Engineer: How does a nanobody grip a surface that mixes greasy side chains with polar and charged ones? Our target is an SseB protein N-terminal domain-containing protein.

Target sequence: MEQIPVKKIETVLVLAEDDKQKQKEFYELLLMTHFYVAGTIEAEDSAKEGTLRLRHFQGEGRWIVPFFTQLEFVKEVLPEDTPLITIRGKELFESMDKDATAVLNVGTEISKTFIPEEIADIVSGRIFQYYN

Starting nanobody: QWQLVESGGGLVQAGGSLRLSCTASGFSDYPLARGWYRQTAGNEREWVAFIDYNGLANYADSVKGRFTISRDNAKNTVYLQMNSLKPEDTAVYYCATLRLRGVRVRYYWGQGTPVTVSS

Here is the predicted structure of the unmutated complex.
């Protein structure tokens, strides 16, 4: 069974450089696309709930959360034994440290950096007001 | 109302195989992951395997190479193929569905299906 192709957001990202409608589409896809992230799930003793633990990496004096459209891109950047999980962009941005920077497809030509202020606008929905 | 229904447990000799099934219904949101835990008397449930939205499978070290998790989305069913079974695999196996809200993960459990591996 085919999943929603993650390459759609890669294509839209490239097109969004010069196209405001593609920029809007990019943010819509971002929230719905599942990405590979470094993280684990820690169950609580009751086994009723647990906690998602996203791994943050330090770079240039800030915390960075890398996330990826393809497993191949992960393997080029992170150690082979890094625990991985996939989550939607919405869930990623809601769960990461508020002061952290997120980097899509770090180390590739189809990367994008999201600073904390942009992430806040995405989570709140304010980002979409710029395209109506 | 949501349900998770496991099946496929039973008695098997060491070296044998079993295939567990878990069918989900009544969930409105797409889950973070679906998978299997197992539990022996007097112990906490032990994670066995997860499969996520993209089909990425992760396994506990104790079962890698012997167990395979897979899914059939049309049937809302997750499978655990257990090969080369050992007496240490004896447990009640529970299907789990995991949903994420922020950093909080909520577990939804089936009733369990017992597996006994005789030596």

Analyst: It must cover the greasy parts while finding partners for any polar groups it buries. All structures and binding effects here are predicted, not measured. Numbering is sequential along each chain.

Engineer: What happens with binder asparagine 54 to phenylalanine, arginine 104 to lysine and tyrosine 107 to glutamine?

Analyst: That mutant comes out far behind the start in the prediction. Originally, Asn54 touches target Thr86, Arg104 pairs with target Glu44 and Glu49, and Tyr107 lies against target Ala43, Lys48 and Glu49. The mutant has no reliable placement, leaving the cause unclear.

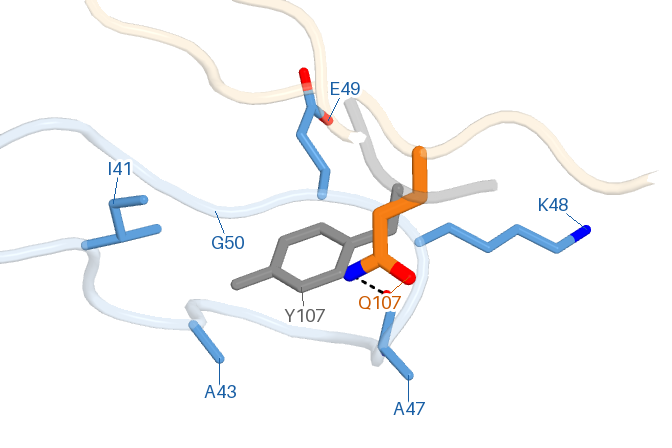
Tyrosine 107 to glutamine near target Lys48 and Glu49, with the old side chain gray, the new orange and the target blue. Here and below, any dashes link polar atoms that lie close in one sampled model; a bond that most other predictions lack is treated as absent in the text.

Engineer: Leucine 56 to phenylalanine, glycine 102 to glutamine and valine 105 to alanine?

Analyst: The prediction puts it far behind, without a dependable pose. Leu56 normally meets target Tyr36 and Leu84, and Val105 covers target Ile41 and Leu52. Alanine may leave that greasy patch underfilled.

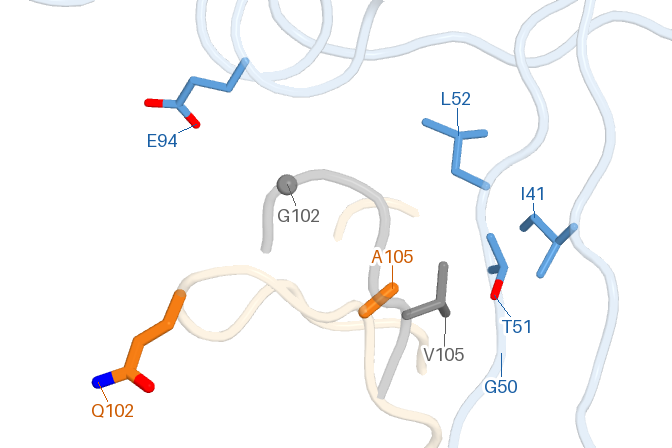
Valine 105 to alanine and glycine 102 to glutamine, overlaid on the earlier pose near target Ile41 and Glu94.

Engineer: Leucine 32 to histidine, glycine 102 to tyrosine and valine 103 to glutamine?

Analyst: Also far behind, its position unresolved. Polar replacements may spoil the packing of Leu32 against target Ile41 and Ile85, or Val103 against target Thr51 and Ser95.

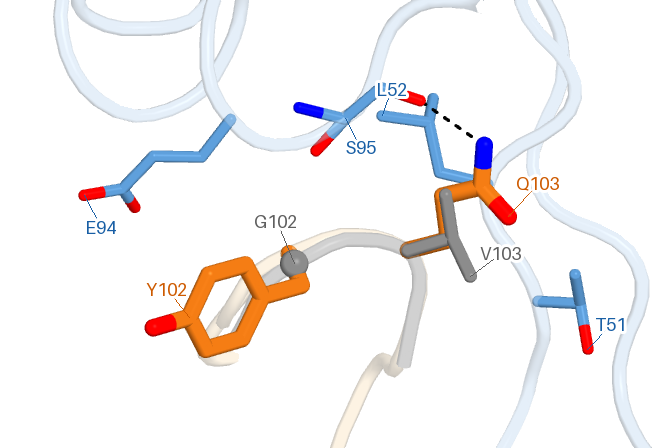
Valine 103 to glutamine and glycine 102 to tyrosine near target Thr51 and Ser95.

Engineer: Tyrosine 53 to histidine, leucine 100 to isoleucine and tyrosine 107 to phenylalanine?

Analyst: This comes out behind. His53 hydrogen-bonds to target His34 and Phe107 packs more widely, but residue 100 trades target Leu52 and Glu91 for Ile41 and Ile87, while binder Leu32 loses its packing. That rearrangement may outweigh the gains.

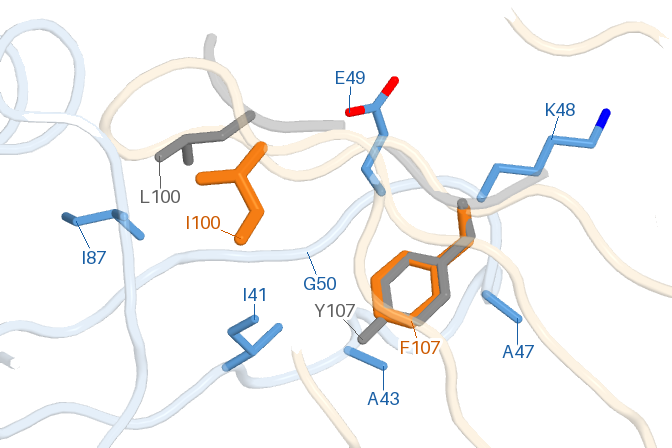
Tyrosine 107 to phenylalanine and leucine 100 to isoleucine near target Ile41, Lys48 and Ile87.

Engineer: Asparagine 54 to leucine, arginine 104 to lysine and arginine 106 to asparagine?

Analyst: It comes out ahead in the prediction and becomes the current lead. In CDR2, Leu54 reaches beyond target Thr86 to His34 and Tyr36, whose rings plausibly suit a nonpolar neighbor. Lys104 keeps the salt bridge to target Glu49, and Asn106 stays peripheral. No substitution earns the credit alone.

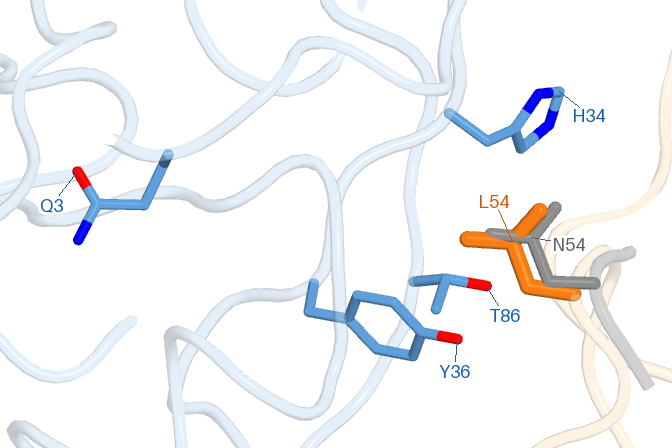
Asparagine 54 to leucine near target His34, Tyr36 and Thr86.

Engineer: On that lead, aspartate 52 to leucine and tyrosine 53 to leucine?

Analyst: The pair falls far behind, with no convincing pose. Leucine cannot reproduce Asp52's hydrogen bonds to the backbone and side chain of target Thr86, and the ring resting against target His34 disappears too.

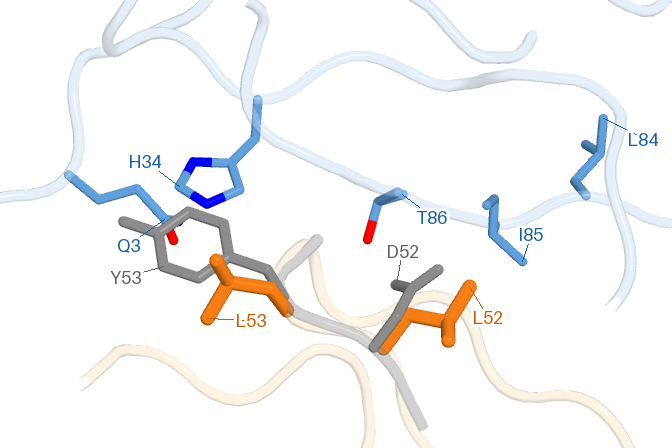
Aspartate 52 and tyrosine 53, each changed to leucine, near target His34 and Thr86.

Engineer: Proline 31 to isoleucine and valine 103 to isoleucine?

Analyst: Far ahead in the prediction, so both join the current lead. Ile31 makes no lasting contact, and Ile103 keeps valine's, including a backbone hydrogen bond with target Leu52. However, binder Tyr30 gains hydrogen bonds to target His34 and the Arg88 backbone, plus packing against Glu91. Removing proline may let CDR1 settle differently.

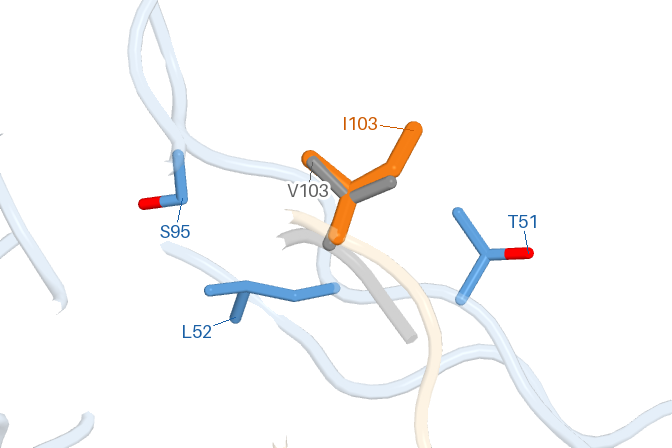
Valine 103 to isoleucine near target Thr51, Leu52 and Ser95.

Engineer: Leucine 32 to phenylalanine, isoleucine 103 to valine and tyrosine 107 to aspartate?

Analyst: That lands far behind and cannot be placed reliably. Phenylalanine may crowd target Ile41 and Ile87, while aspartate replaces a packing ring with negative charge near target Glu49.

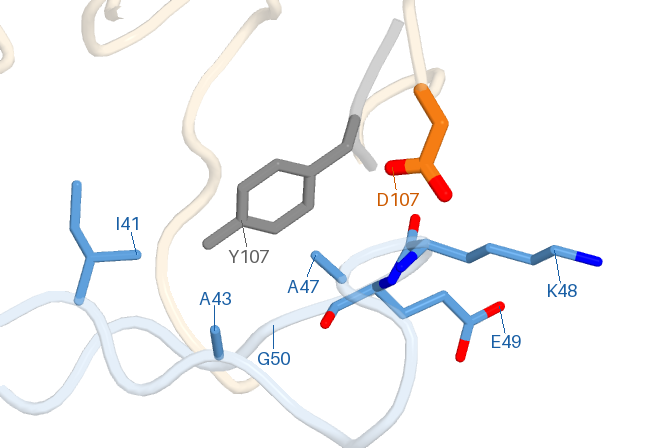
Tyrosine 107 to aspartate, overlaid on the earlier pose near target Lys48 and Glu49.

Engineer: Aspartate 52 to asparagine, asparagine 58 to methionine and valine 105 to histidine?

Analyst: Far behind, in a different pose. Residue 52 leaves target Thr86 for Gln129 and Tyr130, Met58 also meets target Gln129, and His105 finds no stable partner. Histidine may fit valine's site poorly.

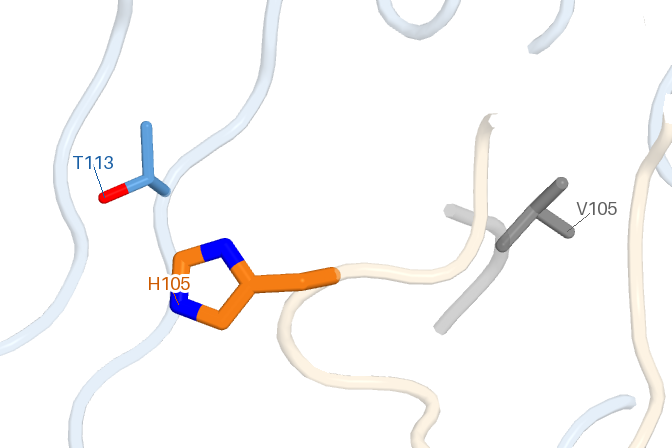
Valine 105 to histidine, with the old binder overlaid on the new pose and target Thr113 drawn.

Engineer: Aspartate 52 to leucine, isoleucine 103 to leucine and tyrosine 107 to tryptophan?

Analyst: The prediction places it behind. Trp107 spreads onto target Ala43 and Gly50, but Leu103 loses target Thr51. Leu52 rests against target Ile85 and Thr86 without aspartate's hydrogen bonds, and new backbone bonds elsewhere apparently fail to compensate.

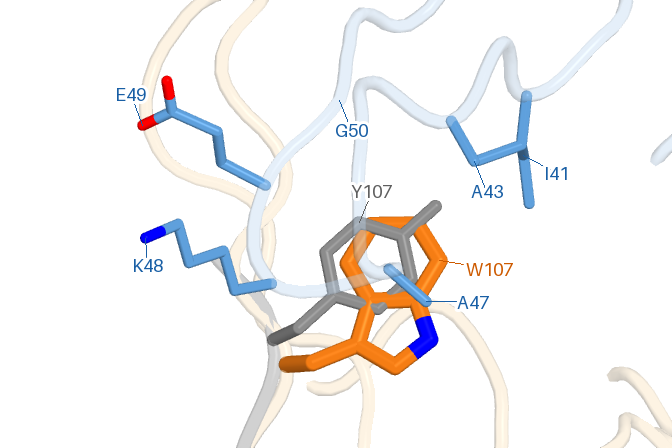
Tyrosine 107 to tryptophan near target Ala43, Lys48 and Gly50.

Engineer: Leucine 54 to threonine and valine 105 to glutamine?

Analyst: This mutant ends up far behind, lacking a trustworthy pose. Threonine may not reach target His34 and Tyr36, and glutamine could bury an unpaired amide against target Ile41.

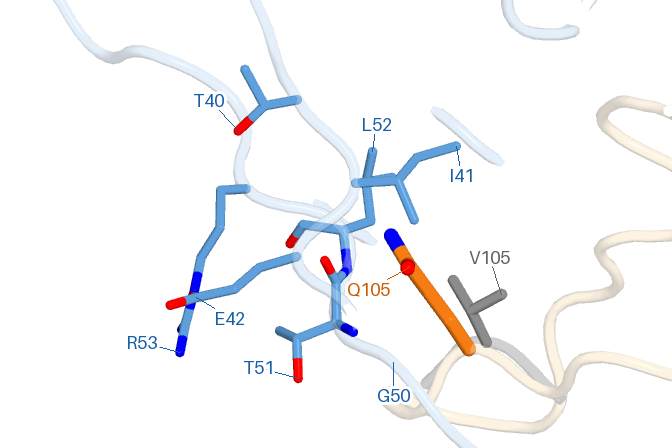
Valine 105 to glutamine, overlaid on the earlier pose near target Ile41 and Gly50.

Engineer: Leucine 100 to asparagine, isoleucine 103 to phenylalanine and asparagine 106 to leucine?

Analyst: Far behind the current lead. Asn100 gives up target Leu52 and Ile87, Phe103 retains only its backbone bond, and Leu106 remains marginal. Tyr30 also loses its bond to target His34. Thinner hydrophobic packing by CDR3 probably contributes.

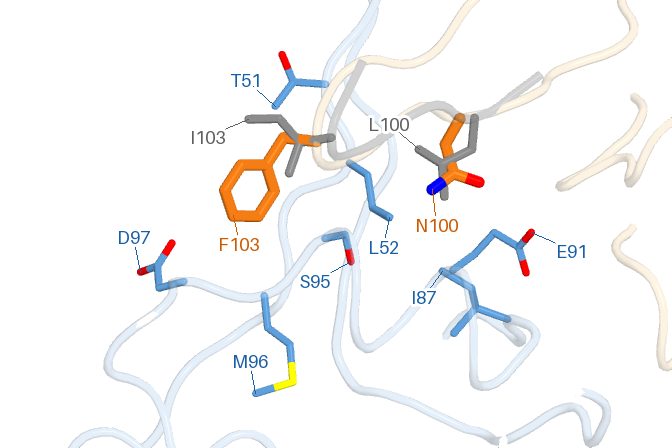
Isoleucine 103 to phenylalanine and leucine 100 to asparagine near target Leu52, Ile87 and Ser95.

Engineer: Isoleucine 103 to threonine and tyrosine 107 to phenylalanine?

Analyst: About level in the prediction, so the current lead stays. Thr103 loses target Thr51, Phe107 adds target Ala43, and both keep their backbone bonds. Tyr107's hydroxyl looks dispensable.

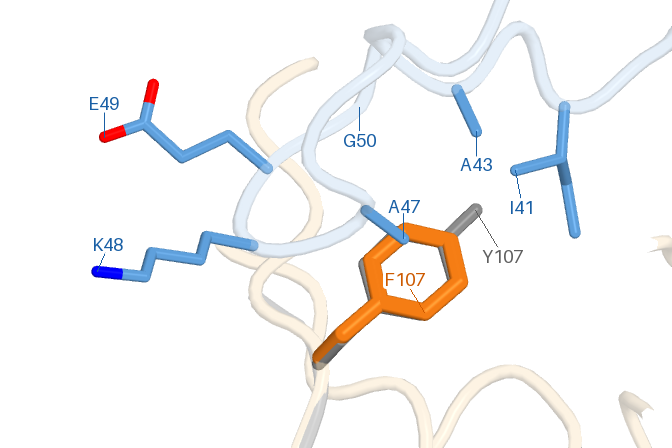
Tyrosine 107 to phenylalanine near target Ala43, Ala47 and Lys48.

Engineer: Aspartate 52 to glutamate, tyrosine 53 to proline and valine 105 to leucine?

Analyst: Together they come out far behind. All three largely keep their partners, though Lys104 loses packing against target Glu49. The contacts do not explain so large a drop.

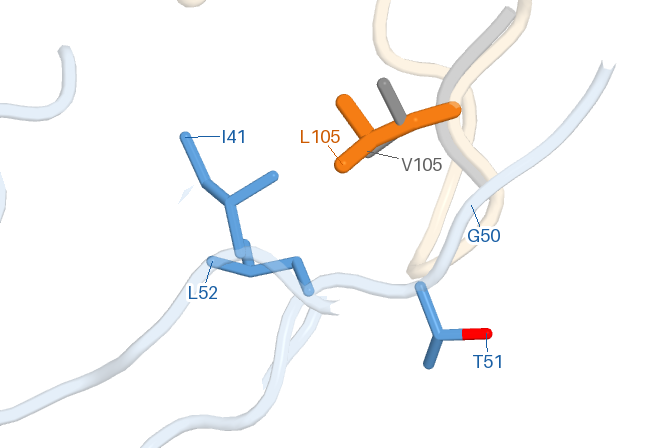
Valine 105 to leucine near target Ile41, Gly50 and Thr51.

Engineer: Isoleucine 103 to valine and tyrosine 107 to phenylalanine?

Analyst: Roughly a tie, leaving the current lead in place. Val103 matches isoleucine's contacts, and Phe107 still lies along target Lys48 and Glu49. This hints that the earlier large gain owes more to position 31.

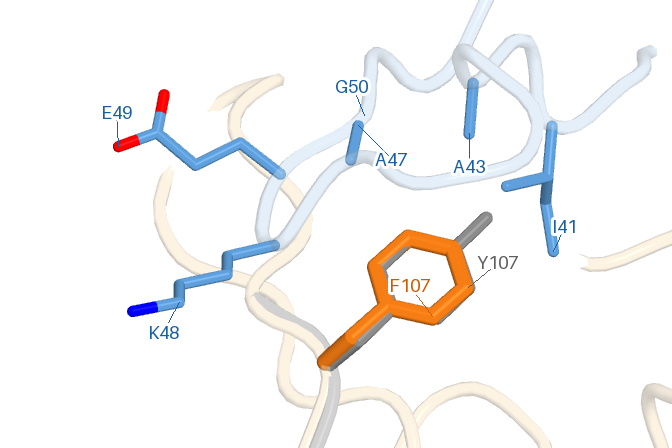
Tyrosine 107 to phenylalanine near target Lys48 and Glu49.

Engineer: Tyrosine 53 to threonine and leucine 98 to isoleucine?

Analyst: Behind in the prediction. Thr53 still meets target His34, but Ile98 only grazes target Ile41, and Val105 loses target Thr51. Branching closer to the backbone may reduce residue 98's reach.

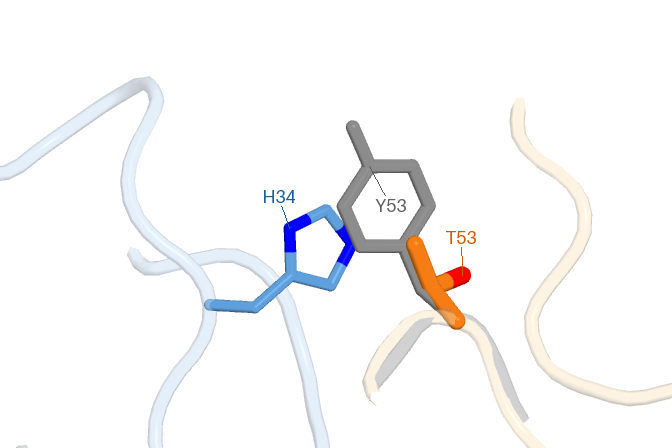
Tyrosine 53 to threonine beside target His34.

Engineer: Tyrosine 30 to phenylalanine and tyrosine 53 to phenylalanine?

Analyst: The mutant comes out far behind. Both rings still pack, but Phe30 cannot hydrogen-bond to target His34 or the Arg88 backbone, and binder Leu32 and Leu100 lose some packing. Since Tyr53 only packs in the current lead, Tyr30's hydroxyl is probably the costlier loss.

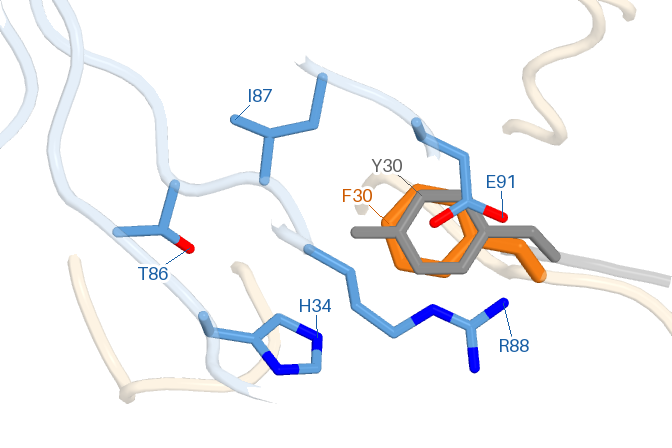
Tyrosine 30 to phenylalanine near target His34, Arg88 and Glu91.

Engineer: Which design is best overall?

Analyst: The current lead, far ahead of the start in the prediction. It carries proline 31 to isoleucine, asparagine 54 to leucine, valine 103 to isoleucine, arginine 104 to lysine and arginine 106 to asparagine.

Final sequence: QWQLVESGGGLVQAGGSLRLSCTASGFSDYILARGWYRQTAGNEREWVAFIDYLGLANYADSVKGRFTISRDNAKNTVYLQMNSLKPEDTAVYYCATLRLRGIKVNYYWGQGTPVTVSS

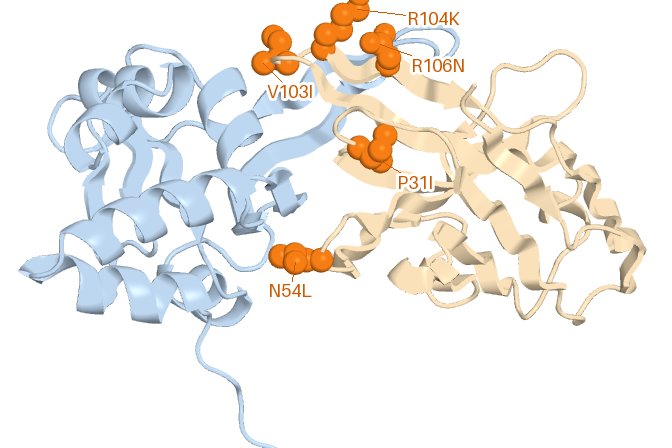
The final complex, target pale blue and binder pale orange, with substituted side chains as orange spheres.

Engineer: What does this target want from a binder?

Analyst: The predictions favor a CDR3 whose backbone at 103, 105 and 107 pairs with target Leu52, Gly50 and Lys48. The preferred side chains are beta-branched at 103, valine at 105 and aromatic at 107, with a positive charge at 104 facing target Glu49. Binder leucines at 32, 98 and 100 cover the patch around target Ile41 and Ile87, while those at 54 and 56 flank target Thr86. Tyr30 and Asp52 supply polar anchors, with Tyr30 possibly helped by replacing proline 31.

Because the substitutions come in groups, individual preferences remain inferences. Still, the predictions argue against removing those anchors' hydrogen bonds, putting polar groups at 32, 100 or 105, resizing Val105, or giving up the ring at 107.